# Recognition of a Snodgrassella ABC system middle component by a minibinder

The surface covered by the binder was a largely helical face of the middle component of a three-component ABC system from Snodgrassella, with an adjoining loop and strand. It offered hydrophobic side chains, polar groups and exposed backbone to an 83-residue minibinder. All structures and binding effects described here were computed, and none was measured.

Target sequence: MTYLDKNNLNNSMLSCYLQIYFFDELIEKNSKRNPDLMLFLLVLPFVWHKSSREAIQNRKFTTNFNTVIEENPLIRIKLKQRITNFSGPTIQGLNLALATGLVSVINVDINHQVTLVRTSKKLPLSIKNNMPKDMIKAIKRLANWYANMDTVSIYHLLLGNSICN

Starting binder: DKELRDSLFELLIDILKRPEGRLSPEEQKPVRKLIRDFIRIYRSGRKLTDEIEELVKEVGKRSDPLLQLIAQVAIQFVRIIDQ

Here is the predicted structure of the unmutated complex.
């Protein structure tokens, strides 16, 4: 296995585990909030970006997301580019989650949309214990903020201001 | 709110281009057609949601789970753009 192959495999596996951790945290905060694919695209751009991760990972859970963004404008700088750049790892991570049975597809489609749902399969404890702790802290904050916002509203909050243009 | 819609549309196109290195030439062809058709329809001012089913048909016909996810990302993103 080359360094590139090994690193690509690890990135897809870590993406899968981080997305599943996010999914579990999200439904823990709001059992009626099922994440769409567009919401998953908004995880790694913060969690795998050091400045954004550090700006959010220790915030109080009572602080709303709008306040965090206003106080840390770096969160929005080049955010479109980060969403684009991490979309591949996100989609590969979700593909792996499907292949390993961590999620399954249900068809709720009046408009050809499908939904990913958690199965009863749990993240292995050894994996959870070895996930980077600062990334887990950031995921808990994102899940807390996203739990009561619809996905359209989150995209409008993050991309609807021209400050970073 | 045209600036936000244009920004979201650019984001969708950039996302659809990302899987090219993971796709065979035969898999890339329907994704490239989808991108071209989205650009044509968006520039014409027509609503993408009105045409989304036909536009994703070729990508969604593939048995590869990755292409199925790509089709779903396109479907779900278009609904955000047209809101």
């Amino acid at each position: 296995m080359t360094y590139l192959d090994k690193n690509n495999l690890n990135n897809s596996m870590l993406s899968c585990y981080l997305q599943i951790y996010f999914f579990d945290e999200l439904i823990e905060k709001n059992s009626k909030r099922n994440p769409d694919l567009m919401l998953f695209l908004l995880v790694l751009p913060f969690v795998w970006h050091k400045s954004s991760r550090e700006a959010i990972q220790n915030r109080k859970f009572t602080t709303n997301f709008n306040t965090v963004i206003e106080e840390n404008p770096l969160i929005r700088i080049k955010l479109k580019q980060r969403i684009t750049n991490f979309s591949g790892p996100t989609i590969q991570g979700l593909n792996l989650a499907l292949a390993t049975g961590l999620v399954s597809v249900i068809n709720v489609d009046i408009n050809h949309q499908v939904t990913l749902v958690r199965t009863s399969k749990k993240l292995p404890l050894s994996i959870k214990n070895n996930m980077p702790k600062d990334m887990i802290k950031a995921i808990k904050r994102l899940a807390n903020w996203y739990a009561n916002m619809d996905t359209v509203s989150i995209y409008h909050l993050l991309l609807g201001n021209s400050i970073c243009n | 709110d045209k600036e936000l819609r244009d920004s979201l549309f650019e984001l969708l196109i950039d996302i659809l281009k990302r899987p090219e290195g993971r796709l065979s030439p035969e898999e890339q062809k329907p994704v490239r057609k989808l991108i071209r058709d989205f650009i044509r329809i968006y520039r014409s001012g027509r609503k993408l949601t009105d045409e989304i089913e036909e536009l994703v048909k070729e990508v969604g016909k593939r048995s590869d789970p990755l292409l199925q996810l790509i089709a779903q990302v396109a479907i779900q993103f278009v609904r955000i753009i047209d809101q």

At the outset, binder helix 1 ran along target Lys80 to Ser87 and reached His156 and Leu159. Binder helix 4 lay across target Leu37, Met38, Ile91 and the stretch from Asn111 to Val114. Each variant was made from the incumbent, the best design so far, and compared with it. Mutations always refer to the binder.

1. Introduced into the incumbent, p.Arg18Glu + p.Gln72Asp produced a large predicted loss in binding. Binder Arg18 had hydrogen-bonded to target Thr84 and Asn85; glutamate still touched Thr84 and bonded to the Gly88 backbone instead. Binder Gln72 had hydrogen-bonded to the backbone of target Val114. The shorter aspartate lost that bond and contact with Gln113, as did neighboring binder Gln76, which suggested that the polar network of helix 4 had been disturbed.

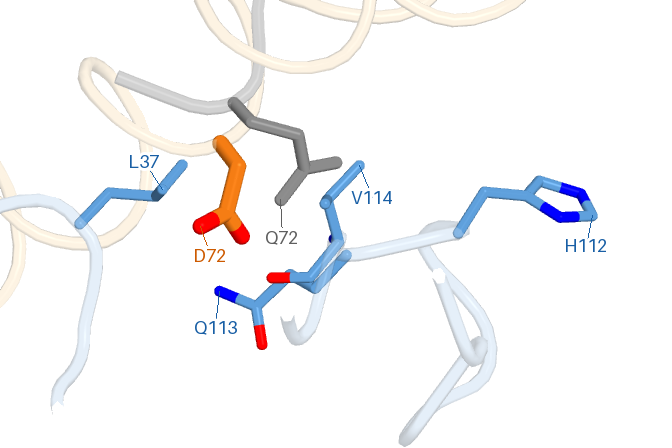
The p.Gln72Asp site with target Leu37, His112, Gln113 and Val114; close-ups show the old side chain in gray, the new in orange and target residues in blue. In every panel, a dashed line is a polar contact in that particular model; a bond that most other predictions lack is treated as absent in the text.

2. In simulations of the complex, p.Leu4Ile + p.Gln83Leu was predicted to bind about as favorably as the incumbent and was not retained. In helix 1, isoleucine kept target His156 but lost Leu159 and Gly160, while binder Leu8 gained contact with target Tyr155. At the binder's C-terminus, leucine only grazed target Val152, as glutamine had.

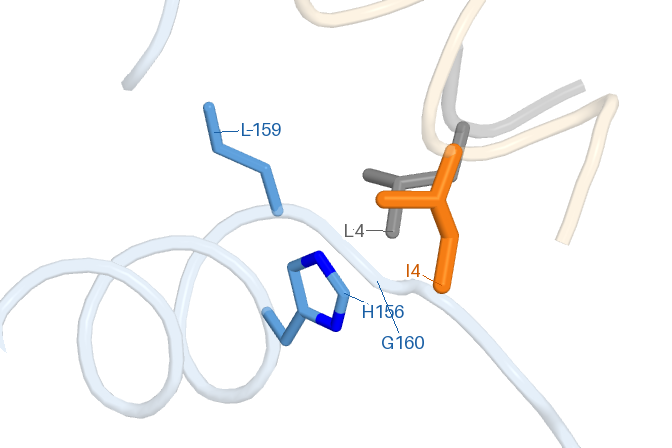
The p.Leu4Ile site with target His156, Leu159 and Gly160.

3. The p.Glu10Arg + p.Leu69His variant looked, in prediction, like a much worse binder than the incumbent. No reliable binding arrangement emerged. Binder Glu10 had formed a salt bridge with target Lys80, which arginine might repel. Binder Leu69 had nestled against target Leu37, Ile91, Leu94, Asn95 and Leu98, a mostly hydrophobic patch that might disfavor a polar imidazole. Either change could have been responsible.

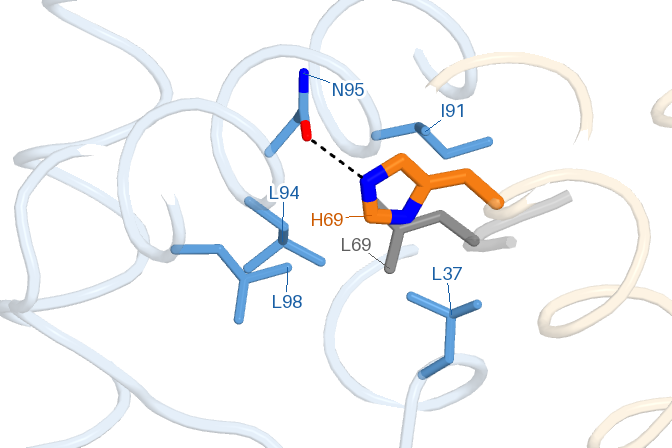
The p.Leu69His site with target Leu37, Ile91, Leu94, Asn95 and Leu98.

4. Engineered into the incumbent, p.Arg18Glu + p.Gln83Phe tightened predicted binding, and both mutations were carried forward. Binder Glu18 gave up arginine's hydrogen bonds but still rested on target Thr84. The terminal phenylalanine settled against target Val152, which glutamine had scarcely reached, and binder Arg79 added contact with target Gln113. Burial of the aromatic ring was a plausible source of the gain, though it was not isolated. The tolerance of Glu18 here cast suspicion on Asp72 in variant 1.

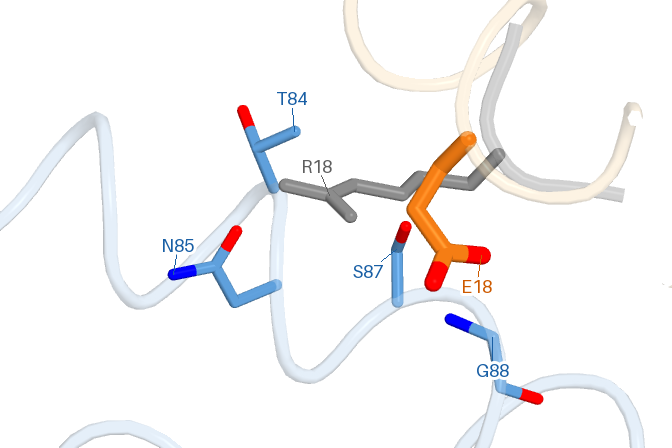
The p.Arg18Glu site with target Thr84, Asn85, Ser87 and Gly88.

5. Against the target, p.Leu4Met + p.Gln72Asp was predicted to perform far worse than the new incumbent. The complex could not be modelled with confidence. Binder Leu4 had touched target His156 and Leu159, while Gln72 had bonded to the backbones of target His112 and Val114. Aspartate lacks glutamine's reach and hydrogen-bond donor, and its recurrence in a heavy loss made it the likelier cause.

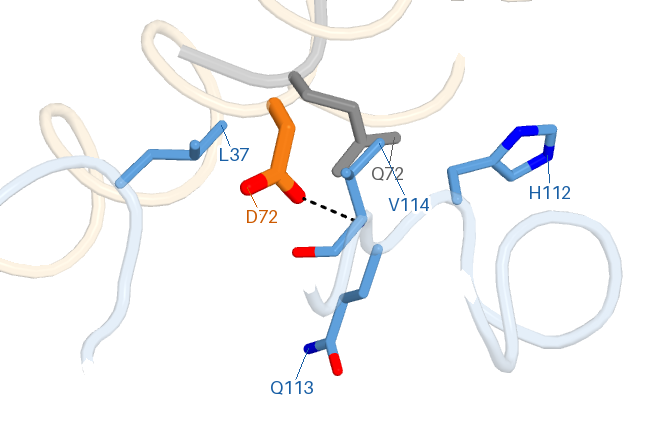
The p.Gln72Asp site with target Leu37, His112, Gln113 and Val114.

6. By the model's reckoning, p.Arg22Lys + p.Glu53Lys was about as good a binder as the incumbent, which stayed in place. Position 22 of helix 1 exchanged a glancing contact with target Gln92 for one with Thr2. In helix 3, lysine lost glutamate's hydrogen bond to target His112 but lay against both Asn111 and His112. This site apparently accepted either charge.

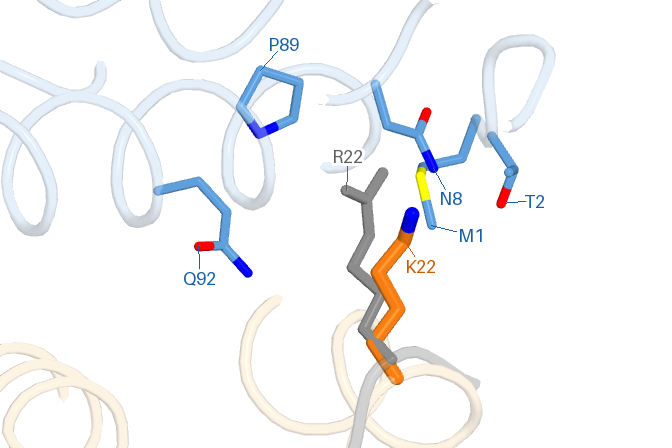
The p.Arg22Lys site with target Thr2, Pro89 and Gln92.

7. Introduced into the incumbent, p.Ile15His + p.Glu18Asn brought a large loss in computed binding. Binder Ile15 had sat against target Ser87, whereas histidine only brushed Ser87 and Ile91. Asparagine lost the hold of binder Glu18 on target Thr84. Binder Glu53, Gln76 and Ile80 also lost interactions, suggesting that changes in helix 1 had altered the seating of the whole binder.

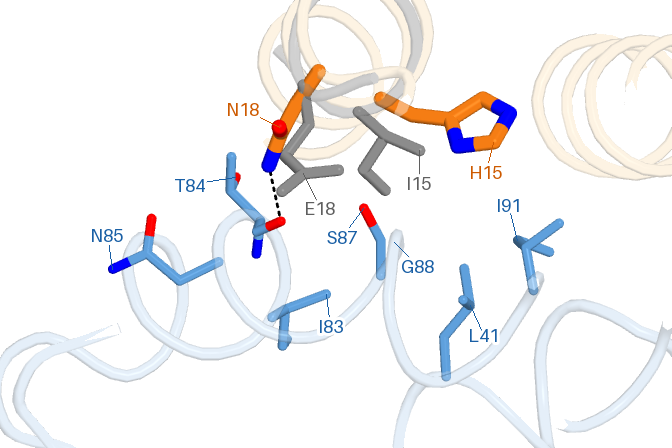
The p.Ile15His and p.Glu18Asn sites with target Leu41, Thr84, Ser87 and Ile91.

8. In simulations, p.Asp1Ile + p.Arg22Leu was predicted to bind less favorably than the incumbent. The binder's first residue made no lasting target contact in either form. Leucine lay more firmly against target Gln92 than arginine had, while binder Val73 lost target Ile91. These small shifts did not clearly explain the result; replacing charged peripheral residues with hydrophobic ones may have carried its own cost.

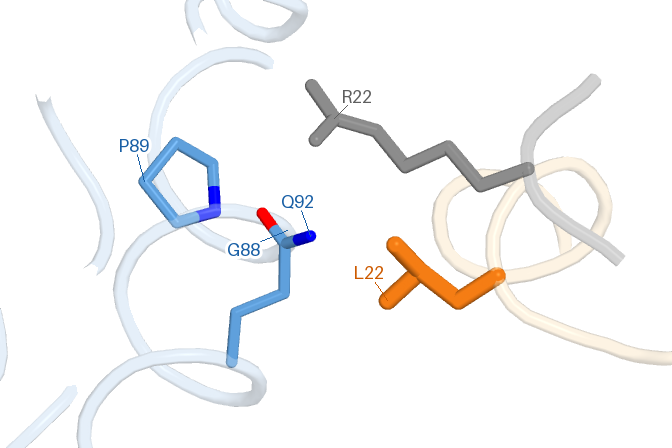
The p.Arg22Leu site with target Gly88, Pro89 and Gln92.

9. The p.Asp14Thr + p.Gln72Asn variant looked like a far weaker binder than the incumbent in the model. Its placement on the target was uncertain. Binder Asp14, in helix 1, had rested on target Thr84. Asparagine preserved the amide of binder Gln72 but was a methylene shorter, perhaps too short to reach the backbones of target His112 and Val114. Length would account for both aspartate and asparagine, although Thr14 might have contributed.

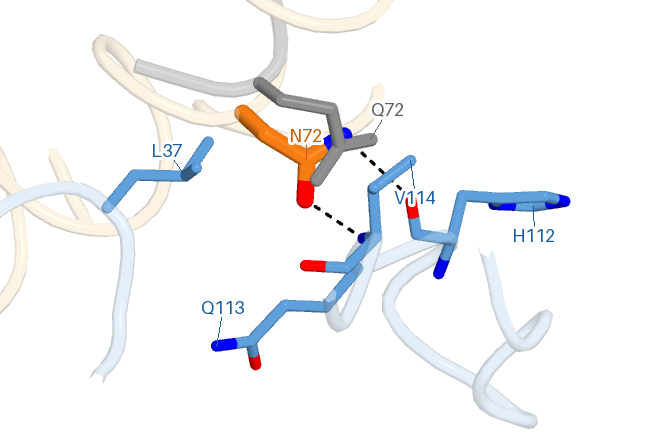
The p.Gln72Asn site with target Leu37, His112, Gln113 and Val114.

10. Engineered into the incumbent, p.Ile15Leu + p.Ile80Phe greatly loosened predicted binding. Leucine traded the firm contact of binder Ile15 with target Ser87 for faint ones with Leu41, Ile83, Thr84 and Ser87. In helix 4, phenylalanine kept isoleucine's partners, target Met38, Val152 and Tyr155, and added Thr151. Yet binder Ser7, Leu69 and Val73 lost interactions, as though the larger ring or reshaped position 15 had pushed the helices out of place.

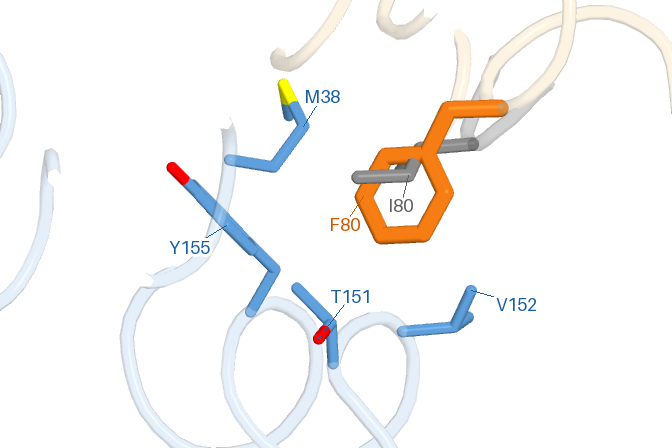
The p.Ile80Phe site with target Met38, Thr151, Val152 and Tyr155.

11. Against the target, p.Glu3Asn + p.Glu10Asp performed on par with the incumbent in prediction and was set aside. Binder position 3 stayed clear of the target. The shorter Asp10 lost the salt bridge to target Lys80, and binder Arg79 lost its packing against target Gln113. The bridge thus seemed dispensable, although the charge reversal of variant 3 could still have been harmful.

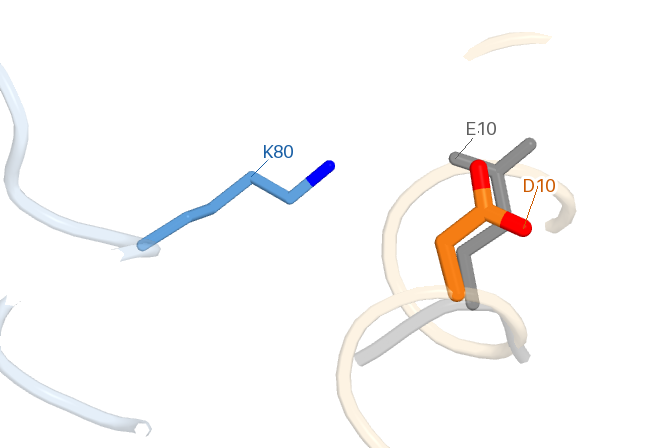
The p.Glu10Asp site with target Lys80.

12. By the model's reckoning, p.Glu18Tyr + p.Leu66Glu matched the incumbent without displacing it. Tyrosine shifted the contact of binder position 18 from target Thr84 to Gly88. In helix 4, Glu66 touched target Ile91 as leucine had, possibly through its methylene groups. Binder Phe77 gained target Leu41, while binder Ser7, Val73 and Arg79 lost interactions. Both mutated positions appeared to tolerate quite different chemistry.

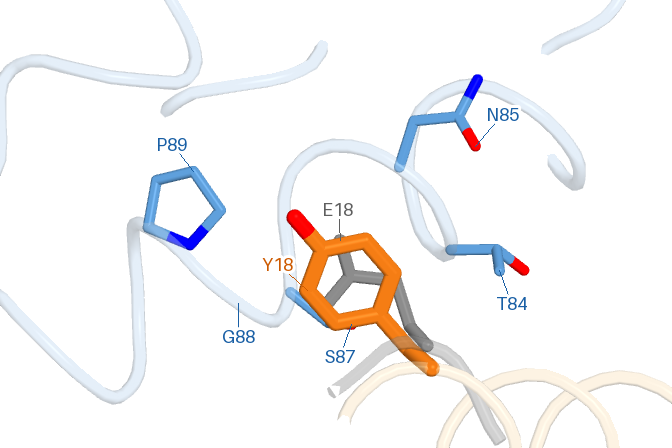
The p.Glu18Tyr site with target Thr84, Ser87 and Gly88.

13. Introduced into the incumbent, p.Ile15Leu + p.Phe77Arg caused a large predicted loss in binding. The model found no dependable docked structure. Binder Phe77, in helix 4, had lain against target Met38, where a charged guanidinium would probably be a poor substitute for an aromatic ring. Leucine again replaced binder Ile15 beside target Ser87, as in variant 10, so the blame could not be apportioned.

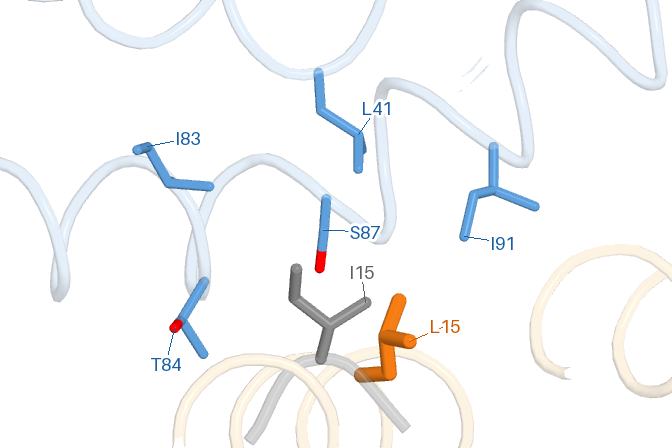
The p.Ile15Leu site, laid onto the earlier design's pose, with target Leu41, Ile83, Thr84, Ser87 and Ile91.

14. In simulations, p.Gly21Pro + p.Leu69Tyr was predicted to bind more favorably than the incumbent, and both mutations were kept. Binder position 21 made no steady target contact before or after, though proline might have stiffened the end of helix 1. Tyrosine retained target Leu37 and Ile91 but lost Leu94, Asn95 and Leu98; binder Ile15, Val73 and Gln76 also shed contacts. The contacts therefore did not explain the gain. Tyrosine's larger hydrophobic face may have suited this patch better than histidine's ring.

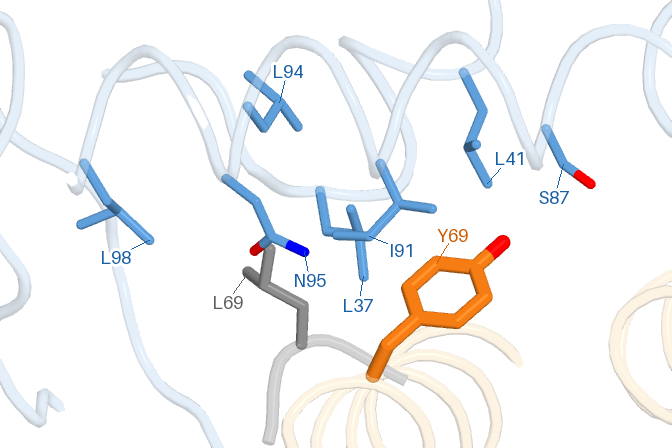
The p.Leu69Tyr site with target Leu37, Ile91, Leu94, Asn95 and Leu98.

15. The p.Arg22Tyr + p.Glu53Arg variant looked, as modelled, like a much poorer binder than the new incumbent. Binder Arg22 had skimmed target Gly88, whereas tyrosine met target Tyr3, and binder Glu18 lost target Thr84. Arg53 touched target His112 as glutamate had. Since lysine had been tolerated at position 53, Tyr22 was the more plausible cause, though not a proven one.

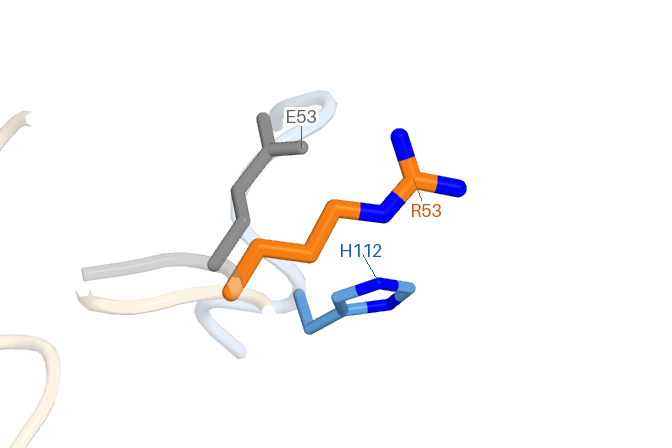
The p.Glu53Arg site with target His112.

16. Engineered into the incumbent, p.Ser7Leu + p.Arg22Tyr sharply loosened predicted binding. In helix 1, leucine replaced serine's hydrogen bond to target Lys80 with packing against Lys80 and Leu159, and binder Asp14 gained a salt bridge to that lysine. Tyr22 left target Gly88 for Thr2 and Tyr3. The added contacts did not account for the loss, but Tyr22 again came under suspicion.

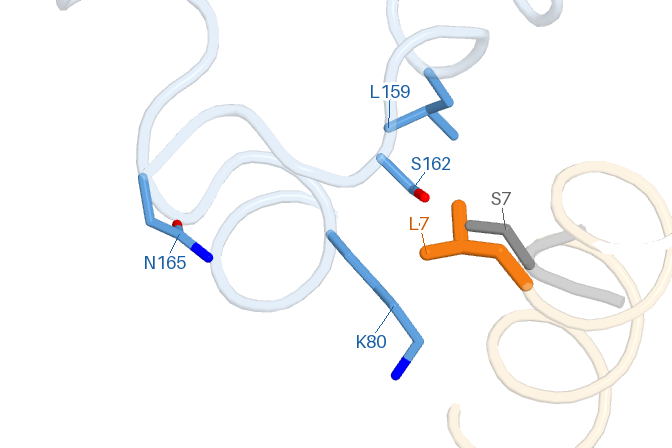
The p.Ser7Leu site with target Lys80, Leu159, Ser162 and Asn165.

The best design was variant 14, carrying p.Arg18Glu + p.Gly21Pro + p.Leu69Tyr + p.Gln83Phe. It was predicted to bind far better than the starting design, through a confidently modelled interface.

Final binder: DKELRDSLFELLIDILKEPEPRLSPEEQKPVRKLIRDFIRIYRSGRKLTDEIEELVKEVGKRSDPLLQYIAQVAIQFVRIIDF

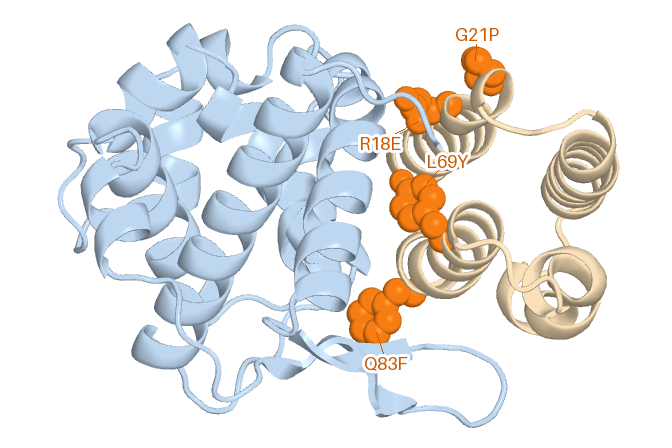
The final complex, with the target in pale blue, the binder in pale orange and side chains that differ from the start as orange spheres.

Because mutations came in pairs, preferences at single positions remained inferences. The predictions favored a binder whose helix 4 combined hydrophobic packing with well-placed polar groups: Tyr69 on target Leu37 and Ile91, Phe77 and Ile80 on target Met38 and Tyr155, and the terminal Phe83 on target Val152. Full-length glutamines at binder positions 72 and 76 reached the target backbone, the former at His112 and Val114 and the latter at Leu37, while binder Arg79 paired with target Asp109 and Gln113. In helix 1, binder Leu4, Leu8 and Leu11 covered target Ile83, Tyr155, His156 and Leu159, with Ser7 and Glu10 beside target Lys80. Binder positions 18, 53 and 66 allowed some latitude.

The predictions argued most consistently against shortening binder Gln72, replacing Ile15, or putting leucine or tyrosine in place of a basic residue at position 22. On thinner evidence, they also disfavored binder Leu7, Arg10, His69, Arg77 and Phe80. They favored side chains of suitable length and shape over those that merely touched more of the target.